Biochemist: The binder covers a short helix and the adjoining loop on 5-carboxymethyl-2-hydroxymuconate Delta-isomerase from Actinomycetes. It is a 64-residue minibinder.

Target: MPHLIIEYTADLDLHPDFDARALLGAGLQAVRDAGVYDMPTAKGRIRPLDVFSLDHPHSGKAFVSVVLRILPGRTVEQRRDTSRAITDAVVATLPAAAAVTVSTEVVEMERESYTKVAVGVRPGTESR

Starting binder: DERRLARELLRAKRAYRAERDRLEALYGPGSEPVREYSPVSRAELDRLFAEFLAARERRERRAR

Modelled complex:
């Protein structure tokens, strides 16, 4: 069950070439292309951050933060390759002149503390 | 000022993207209507962005 979570500094929305929907789509496509994730169950989200702090608060610097949360079962190498692929895909959507830092982490969730329920489905037909 | 320009810029960007998306849905990505629409509306958006950047630079200079 992959959860792709993206946050970005809101001033990026002011750039004519920035497209948050395209950025999220590129991230999801990179996860799909990695070929080791259950994409039918994947959920993605992206949101602007109106309040943020950077190392150099005087400049027009910006960031995009990406976290992919997954259940266990992928190797370190698969997770590393995934984080690289997502980063490259996200960078490819960014304006060429933007001073933007992109960070990506792939995080394993504890299976025993992860719960998923589909609402509006009869008991006995649920898939977990 | 900077805040006013940011609001105007977001509104203009939203309108530009909505019309481009509408044209793409009707005629397809990369089609002549889509290519013909972009240069004029994009130039206005670029002008607003440049005004915003100038306003932000003035504010940042005062804050130094």
């Amino acid at each position: 069950m992959p959860h792709l979570i993206i946050e970005y500094t809101a001033d990026l929305d002011l750039h004519p070439d920035f497209d948050a929907r395209a950025l999220l789509g590129a991230g999801l496509q990179a996860v799909r292309d990695a070929g080791v994730y259950d994409m039918p169950t994947a959920k993605g989200r992206i949101r602007p951050l109106d309040v943020f702090s950077l190392d150099h608060p005087h400049s027009g610097k910006a960031f995009v933060s990406v976290v992919l949360r997954i259940l266990p079962g992928r190797t370190v190498e698969q997770r590393r390759d995934t984080s690289r692929a997502i980063t490259d895909a996200v960078v490819a959507t960014l304006p060429a002149a933007a001073a933007v830092t992109v960070s990506t982490e792939v995080v394993e969730m504890e299976r025993e503390s992860y719960t998923k329920v589909a609402v509006g489905v009869r008991p006995g037909t649920e898939s977990r | 000022d900077e805040r006013r320009l940011a609001r105007e810029l977001l509104r203009a960007k939203r309108a530009y993207r909505a019309e481009r998306d509408r044209l793409e849905a009707l005629y397809g990505p990369g089609s002549e209507p889509v290519r013909e629409y972009s240069p004029v509306s994009r130039a206005e958006l670029d002008r607003l962005f440049a005004e915003f950047l100038a306003a932000r630079e003035r504010r940042e200079r005062r804050a130094r």

Structural biologist: That surface presents Leu14 and Pro16 among the acidic Asp11, Asp13, Asp17 and Asp19. Every structure and outcome here is computed, not measured in an assay. Replacements are always in the binder, and each mutant is compared with the parent sequence, the best design so far.

Biochemist: Binder Arg42 touches target Pro16 and forms a salt bridge with Asp17. Does p.Arg42Leu raise binding?

Structural biologist: It doesn't; predicted binding falls sharply, and no reliable complex emerges. Leucine probably fails by offering Asp17 no polar partner.

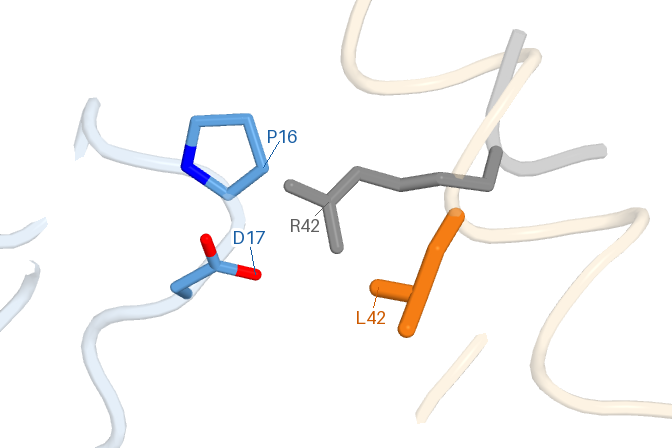
The p.Arg42Leu site by target Pro16 and Asp17, with old side chains gray, new ones orange and target residues blue. Dashes in these pictures mark polar contacts in a single prediction; the description keeps to bonds found in a majority of the models.

Biochemist: Binder Arg64 grazes target His58. Is p.Arg64Gln good or bad for binding?

Structural biologist: Neither, by prediction. Glutamine makes no lasting contact, suggesting this terminal position contributes little. The parent sequence stays.

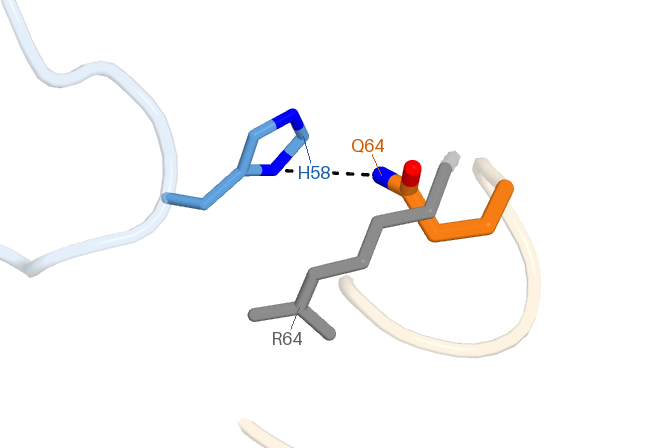
The p.Arg64Gln site near target His58.

Biochemist: Take p.Ala6Pro, p.Arg17Lys, p.Arg56Glu and p.Glu60Asn. The old residues meet target Leu14, Phe18 and Asp19, Asp11, and marginally His58, respectively. Better, worse or tie?

Structural biologist: Predicted far worse, without a dependable pose. Proline may disrupt the first helix and Glu56 may repel target Asp11, but neither is tested alone.

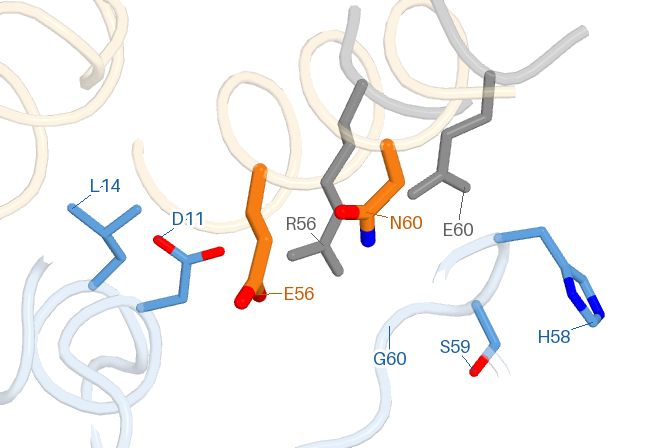
The p.Arg56Glu and p.Glu60Asn sites, overlaid on the parent pose, near target Asp11 and His58.

Biochemist: Consider p.Arg42His, p.Leu45Phe, p.Phe49Leu and p.Leu53Tyr. The first three old residues touch target Pro16, with Arg42 also reaching Asp17 and Phe49 reaching Leu14 and His15; Leu53 has no steady partner. Does binding rise?

Structural biologist: It does in the prediction, and this becomes the parent sequence. His42 and Phe45 touch target Pro16, His42 hydrogen-bonds to Asp17, Leu49 keeps Leu14 and His15, and Tyr53 reaches Asp11 and Lys61. Binder Tyr16 and Phe52 gain target Pro16 and Asp11 respectively, while binder Arg17 loses its backbone bond to Phe18. Broader coverage may explain the gain, though no single replacement can take credit.

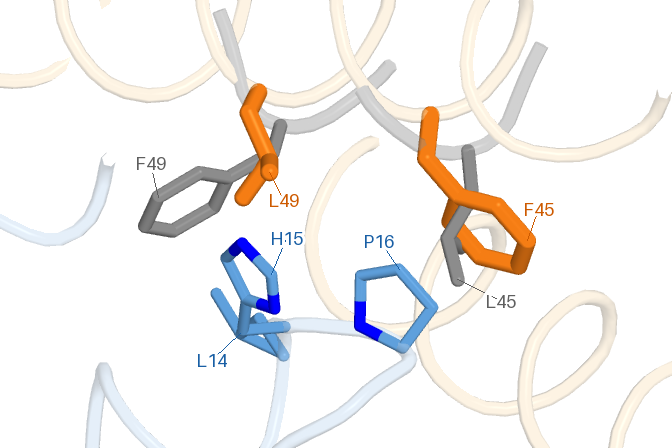
The p.Phe49Leu and p.Leu45Phe sites by target Leu14, His15 and Pro16, with the old binder overlaid on the new pose.

Biochemist: Binder Tyr53 now rests against target Asp11 and Lys61. Good or bad: p.Tyr53Glu?

Structural biologist: Very bad, as modelled. Glutamate forms a salt bridge with Lys61 but loses Asp11. That bridge apparently cannot compensate for removing the ring and bringing negative charge near an aspartate.

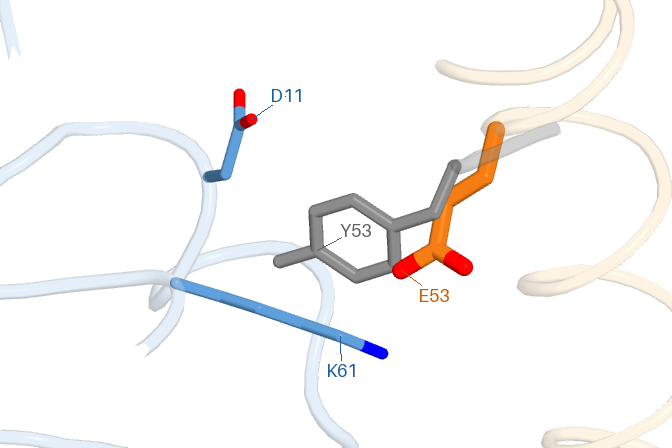
The p.Tyr53Glu site with target Asp11 and Lys61.

Biochemist: Binder Leu10 touches target Leu14. Is p.Leu10Ala better, worse or a tie?

Structural biologist: Much worse, by prediction. Alanine loses the contact, although binder Tyr53 picks up target Gly60. A methyl group seems too short to help bury Leu14.

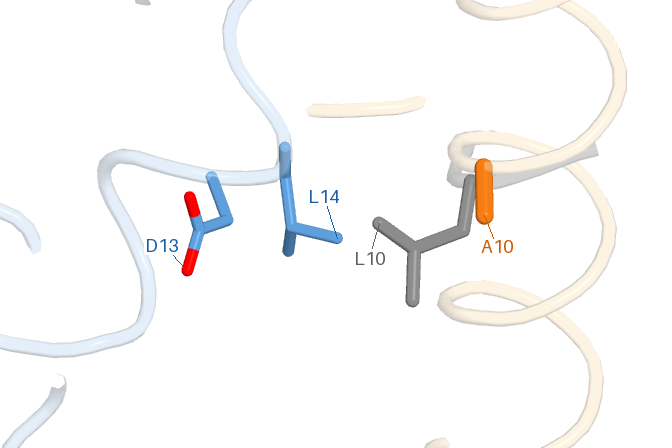
The p.Leu10Ala site beside target Asp13 and Leu14.

Biochemist: Binder Leu9 meets target Leu14; Tyr16 meets Pro16 and Asp17; Phe52, Asp11 and Leu14; and Tyr53, Asp11 and Lys61. Do p.Leu9Lys, p.Tyr16Trp, p.Phe52Ile and p.Tyr53Lys together raise binding?

Structural biologist: They don't; expected binding drops steeply, and placement becomes uncertain. Charge beside the greasy Leu14 is one plausible cause among several.

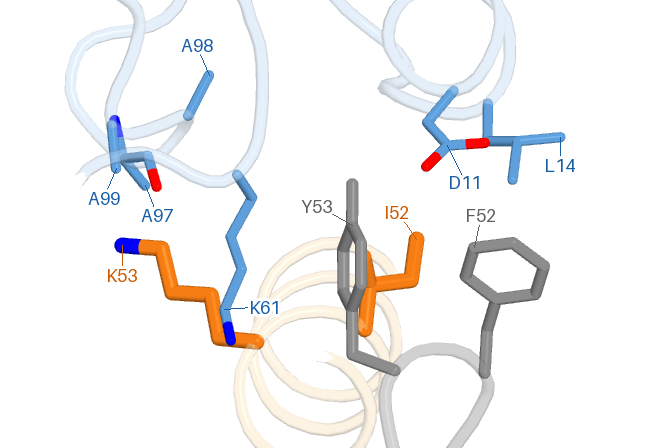
The p.Phe52Ile and p.Tyr53Lys sites, overlaid on the parent pose, near target Asp11, Leu14 and Lys61.

Biochemist: Binder Arg17 bonds to target Asp19 and Pro16's backbone, His42 and Phe45 cover Pro16, and Tyr53 spans Asp11 and Lys61. Good or bad: p.Arg17Phe, p.His42Arg, p.Phe45Leu and p.Tyr53Leu?

Structural biologist: Predicted very bad, with no trustworthy pose. Three replacements restore starting residues, and the fourth cannot form the Asp19 salt bridge. Both losses may contribute.

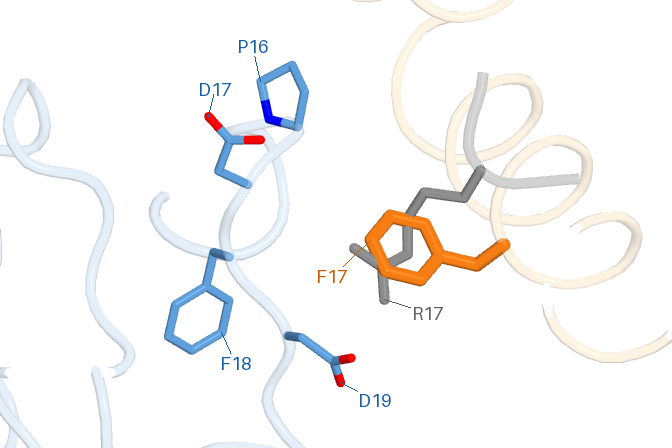
The p.Arg17Phe site beside the target loop from Pro16 to Asp19.

Biochemist: How would you tag p.Tyr16Trp, p.Arg17His, p.Phe45Gln and p.Phe52Met: better, worse or tie? The first three old residues surround target Pro16; the last touches Asp11 and Leu14.

Structural biologist: Far worse computationally, with no settled arrangement. Histidine is shorter than arginine and mostly neutral, so it may miss target Asp19, while glutamine removes a ring from Pro16.

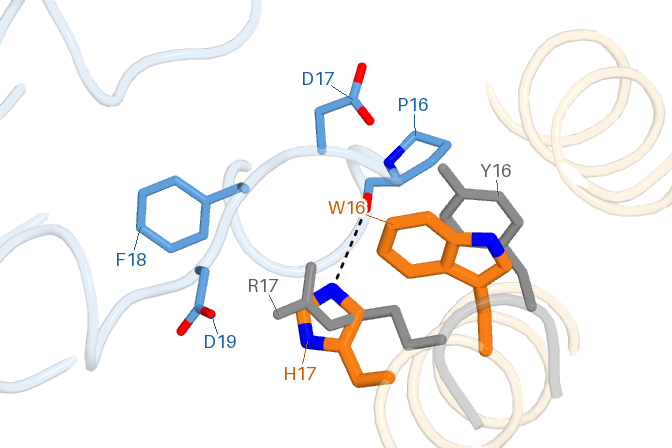
The p.Arg17His and p.Tyr16Trp sites along target Pro16 to Asp19.

Biochemist: Binder Glu60 has no steady target contact. Does p.Glu60Phe raise binding?

Structural biologist: It doesn't; predicted binding is about flat, so the parent sequence stays. The ring meets the target's own Phe52, but this peripheral contact seems to add little.

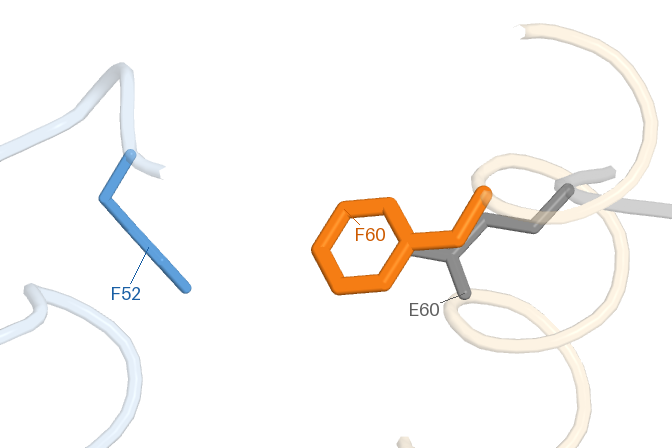
The p.Glu60Phe site beside target Phe52.

Biochemist: Good or bad: p.Arg17Tyr, p.Phe45Tyr, p.Phe52Leu and p.Tyr53His? The old residues contact target Pro16 and Asp19, Pro16, Asp11 and Leu14, and Asp11 and Lys61, respectively.

Structural biologist: Very bad in the model, which cannot place the binder reliably. Losing the charge facing Asp19 may matter, but the three ring changes confound that reading.

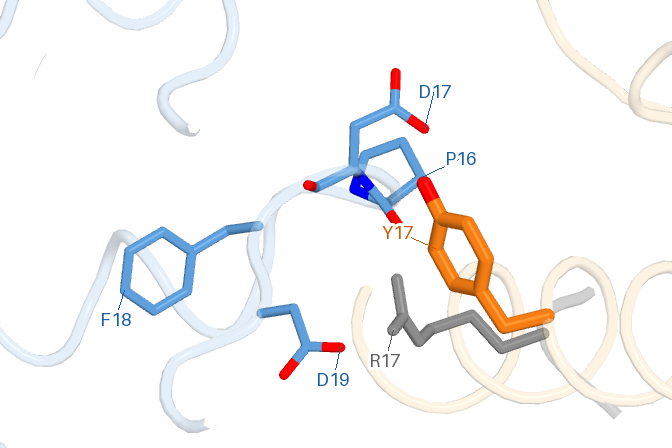
The p.Arg17Tyr site, overlaid on the parent pose, beside target Pro16 to Asp19.

Biochemist: Now p.Arg7Asp, p.Leu26Glu, p.Glu44Arg and p.Glu60Phe, where no old residue steadily touches the target. Better, worse or tie?

Structural biologist: Predicted better, and all four enter the parent sequence. Binder Phe60 only brushes target Phe52, and the others make no steady contact. The contacts don't explain the gain.

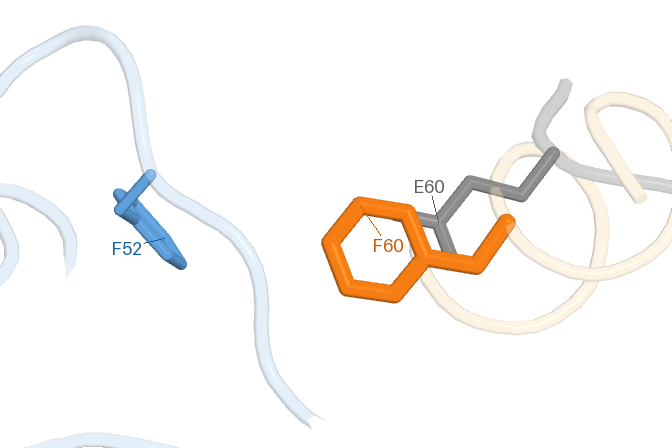
The p.Glu60Phe site near target Phe52.

Biochemist: Binder Pro39, in the second helix, also lacks a target partner. Does p.Pro39Gly raise binding?

Structural biologist: It does, by prediction, and it is carried forward. Glycine makes no steady contact either; perhaps its flexible backbone lets the helix settle differently.

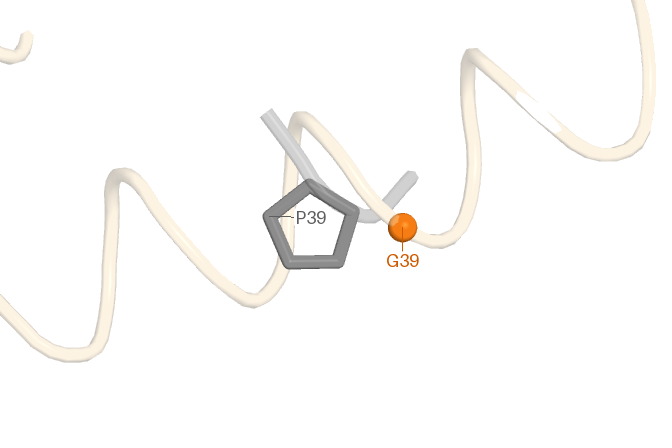
The p.Pro39Gly site, with no target residue close enough to draw.

Biochemist: Binder Ala6, Leu9 and Leu49 touch target Leu14, and Tyr53 now hydrogen-bonds to Asp11 and His15. Good or bad: p.Ala6Thr, p.Leu9Pro, p.Leu49Ala and p.Tyr53Glu?

Structural biologist: Predicted very bad, without a credible pose. Glu53 already scores poorly alone, while a helical proline and a shortened residue 49 probably add to the damage.

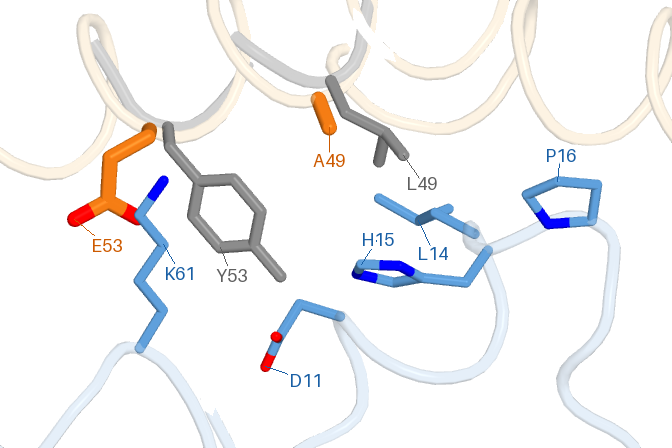
The p.Tyr53Glu and p.Leu49Ala sites, overlaid on the parent pose, near target Asp11, Leu14, His15 and Lys61.

Biochemist: Binder Asp7 has no partner, Leu9 and Leu10 touch target Leu14, and His42 meets Pro16 and Asp17. Tag p.Asp7Asn, p.Leu9Met, p.Leu10Val and p.His42Asn: better, worse or tie?

Structural biologist: Far worse as computed, leaving the pose unresolved. Valine and asparagine may fall short of their partners, though the effects cannot be separated.

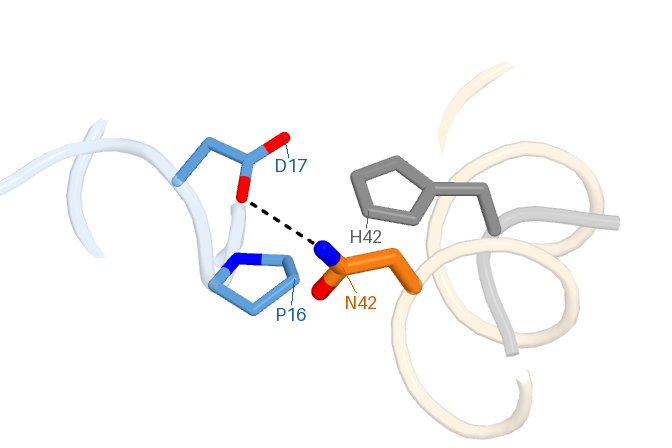
The p.His42Asn site with target Pro16 and Asp17.

Biochemist: Binder Tyr16 and Phe45 touch target Pro16, Leu49 touches Leu14 and His15, and Tyr53 meets Asp11, His15 and Lys61. Do p.Tyr16Phe, p.Phe45His, p.Leu49Thr and p.Tyr53Asn raise binding?

Structural biologist: They don't; predicted binding falls greatly. Both new rings keep target Pro16, but Thr49 loses contact, Asn53 touches only Ser59, and binder Arg56 loses its bond to Lys61's backbone. The smaller residues at 49 and 53 are the likelier culprits.

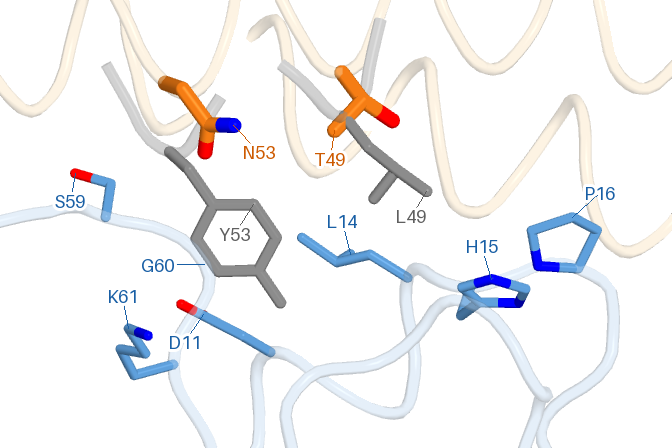
The p.Tyr53Asn and p.Leu49Thr sites near target Asp11, Leu14, His15, Ser59 and Lys61.

Biochemist: Which design is best overall?

Structural biologist: The p.Pro39Gly mutant, which also carries p.Arg7Asp, p.Leu26Glu, p.Arg42His, p.Glu44Arg, p.Leu45Phe, p.Phe49Leu, p.Leu53Tyr and p.Glu60Phe. It is predicted to bind far better than the start, with a confidently modelled interface.

Final binder: DERRLADELLRAKRAYRAERDRLEAEYGPGSEPVREYSGVSHARFDRLLAEFYAARERRFRRAR

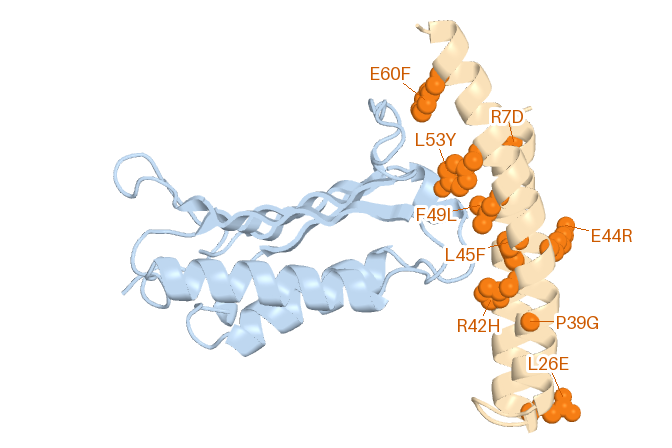
The final complex, target pale blue and binder pale orange, with side chains differing from the start as orange spheres.

Biochemist: What does this target want from a binder?

Structural biologist: The predictions favor enclosing target Leu14 with nonpolar binder residues Ala6, Leu9, Leu10, Leu49 and Phe52, and target Pro16 with the rings of Tyr16, His42 and Phe45. Polar partners complete the interface: binder Lys13 for the backbone of Asp13, His15 and Phe18, Arg17 for Asp19, His42 for Asp17, Arg56 for Asp11, and Tyr53 for Asp11 and His15.

Single replacements argue most clearly against leucine at binder position 42, alanine at 10 and glutamate at 53. Combined ones suggest, less firmly, avoiding prolines in the first helix and keeping Arg17. Positions 60 and 64 appear tolerant, while changes away from the interface can still improve predicted binding.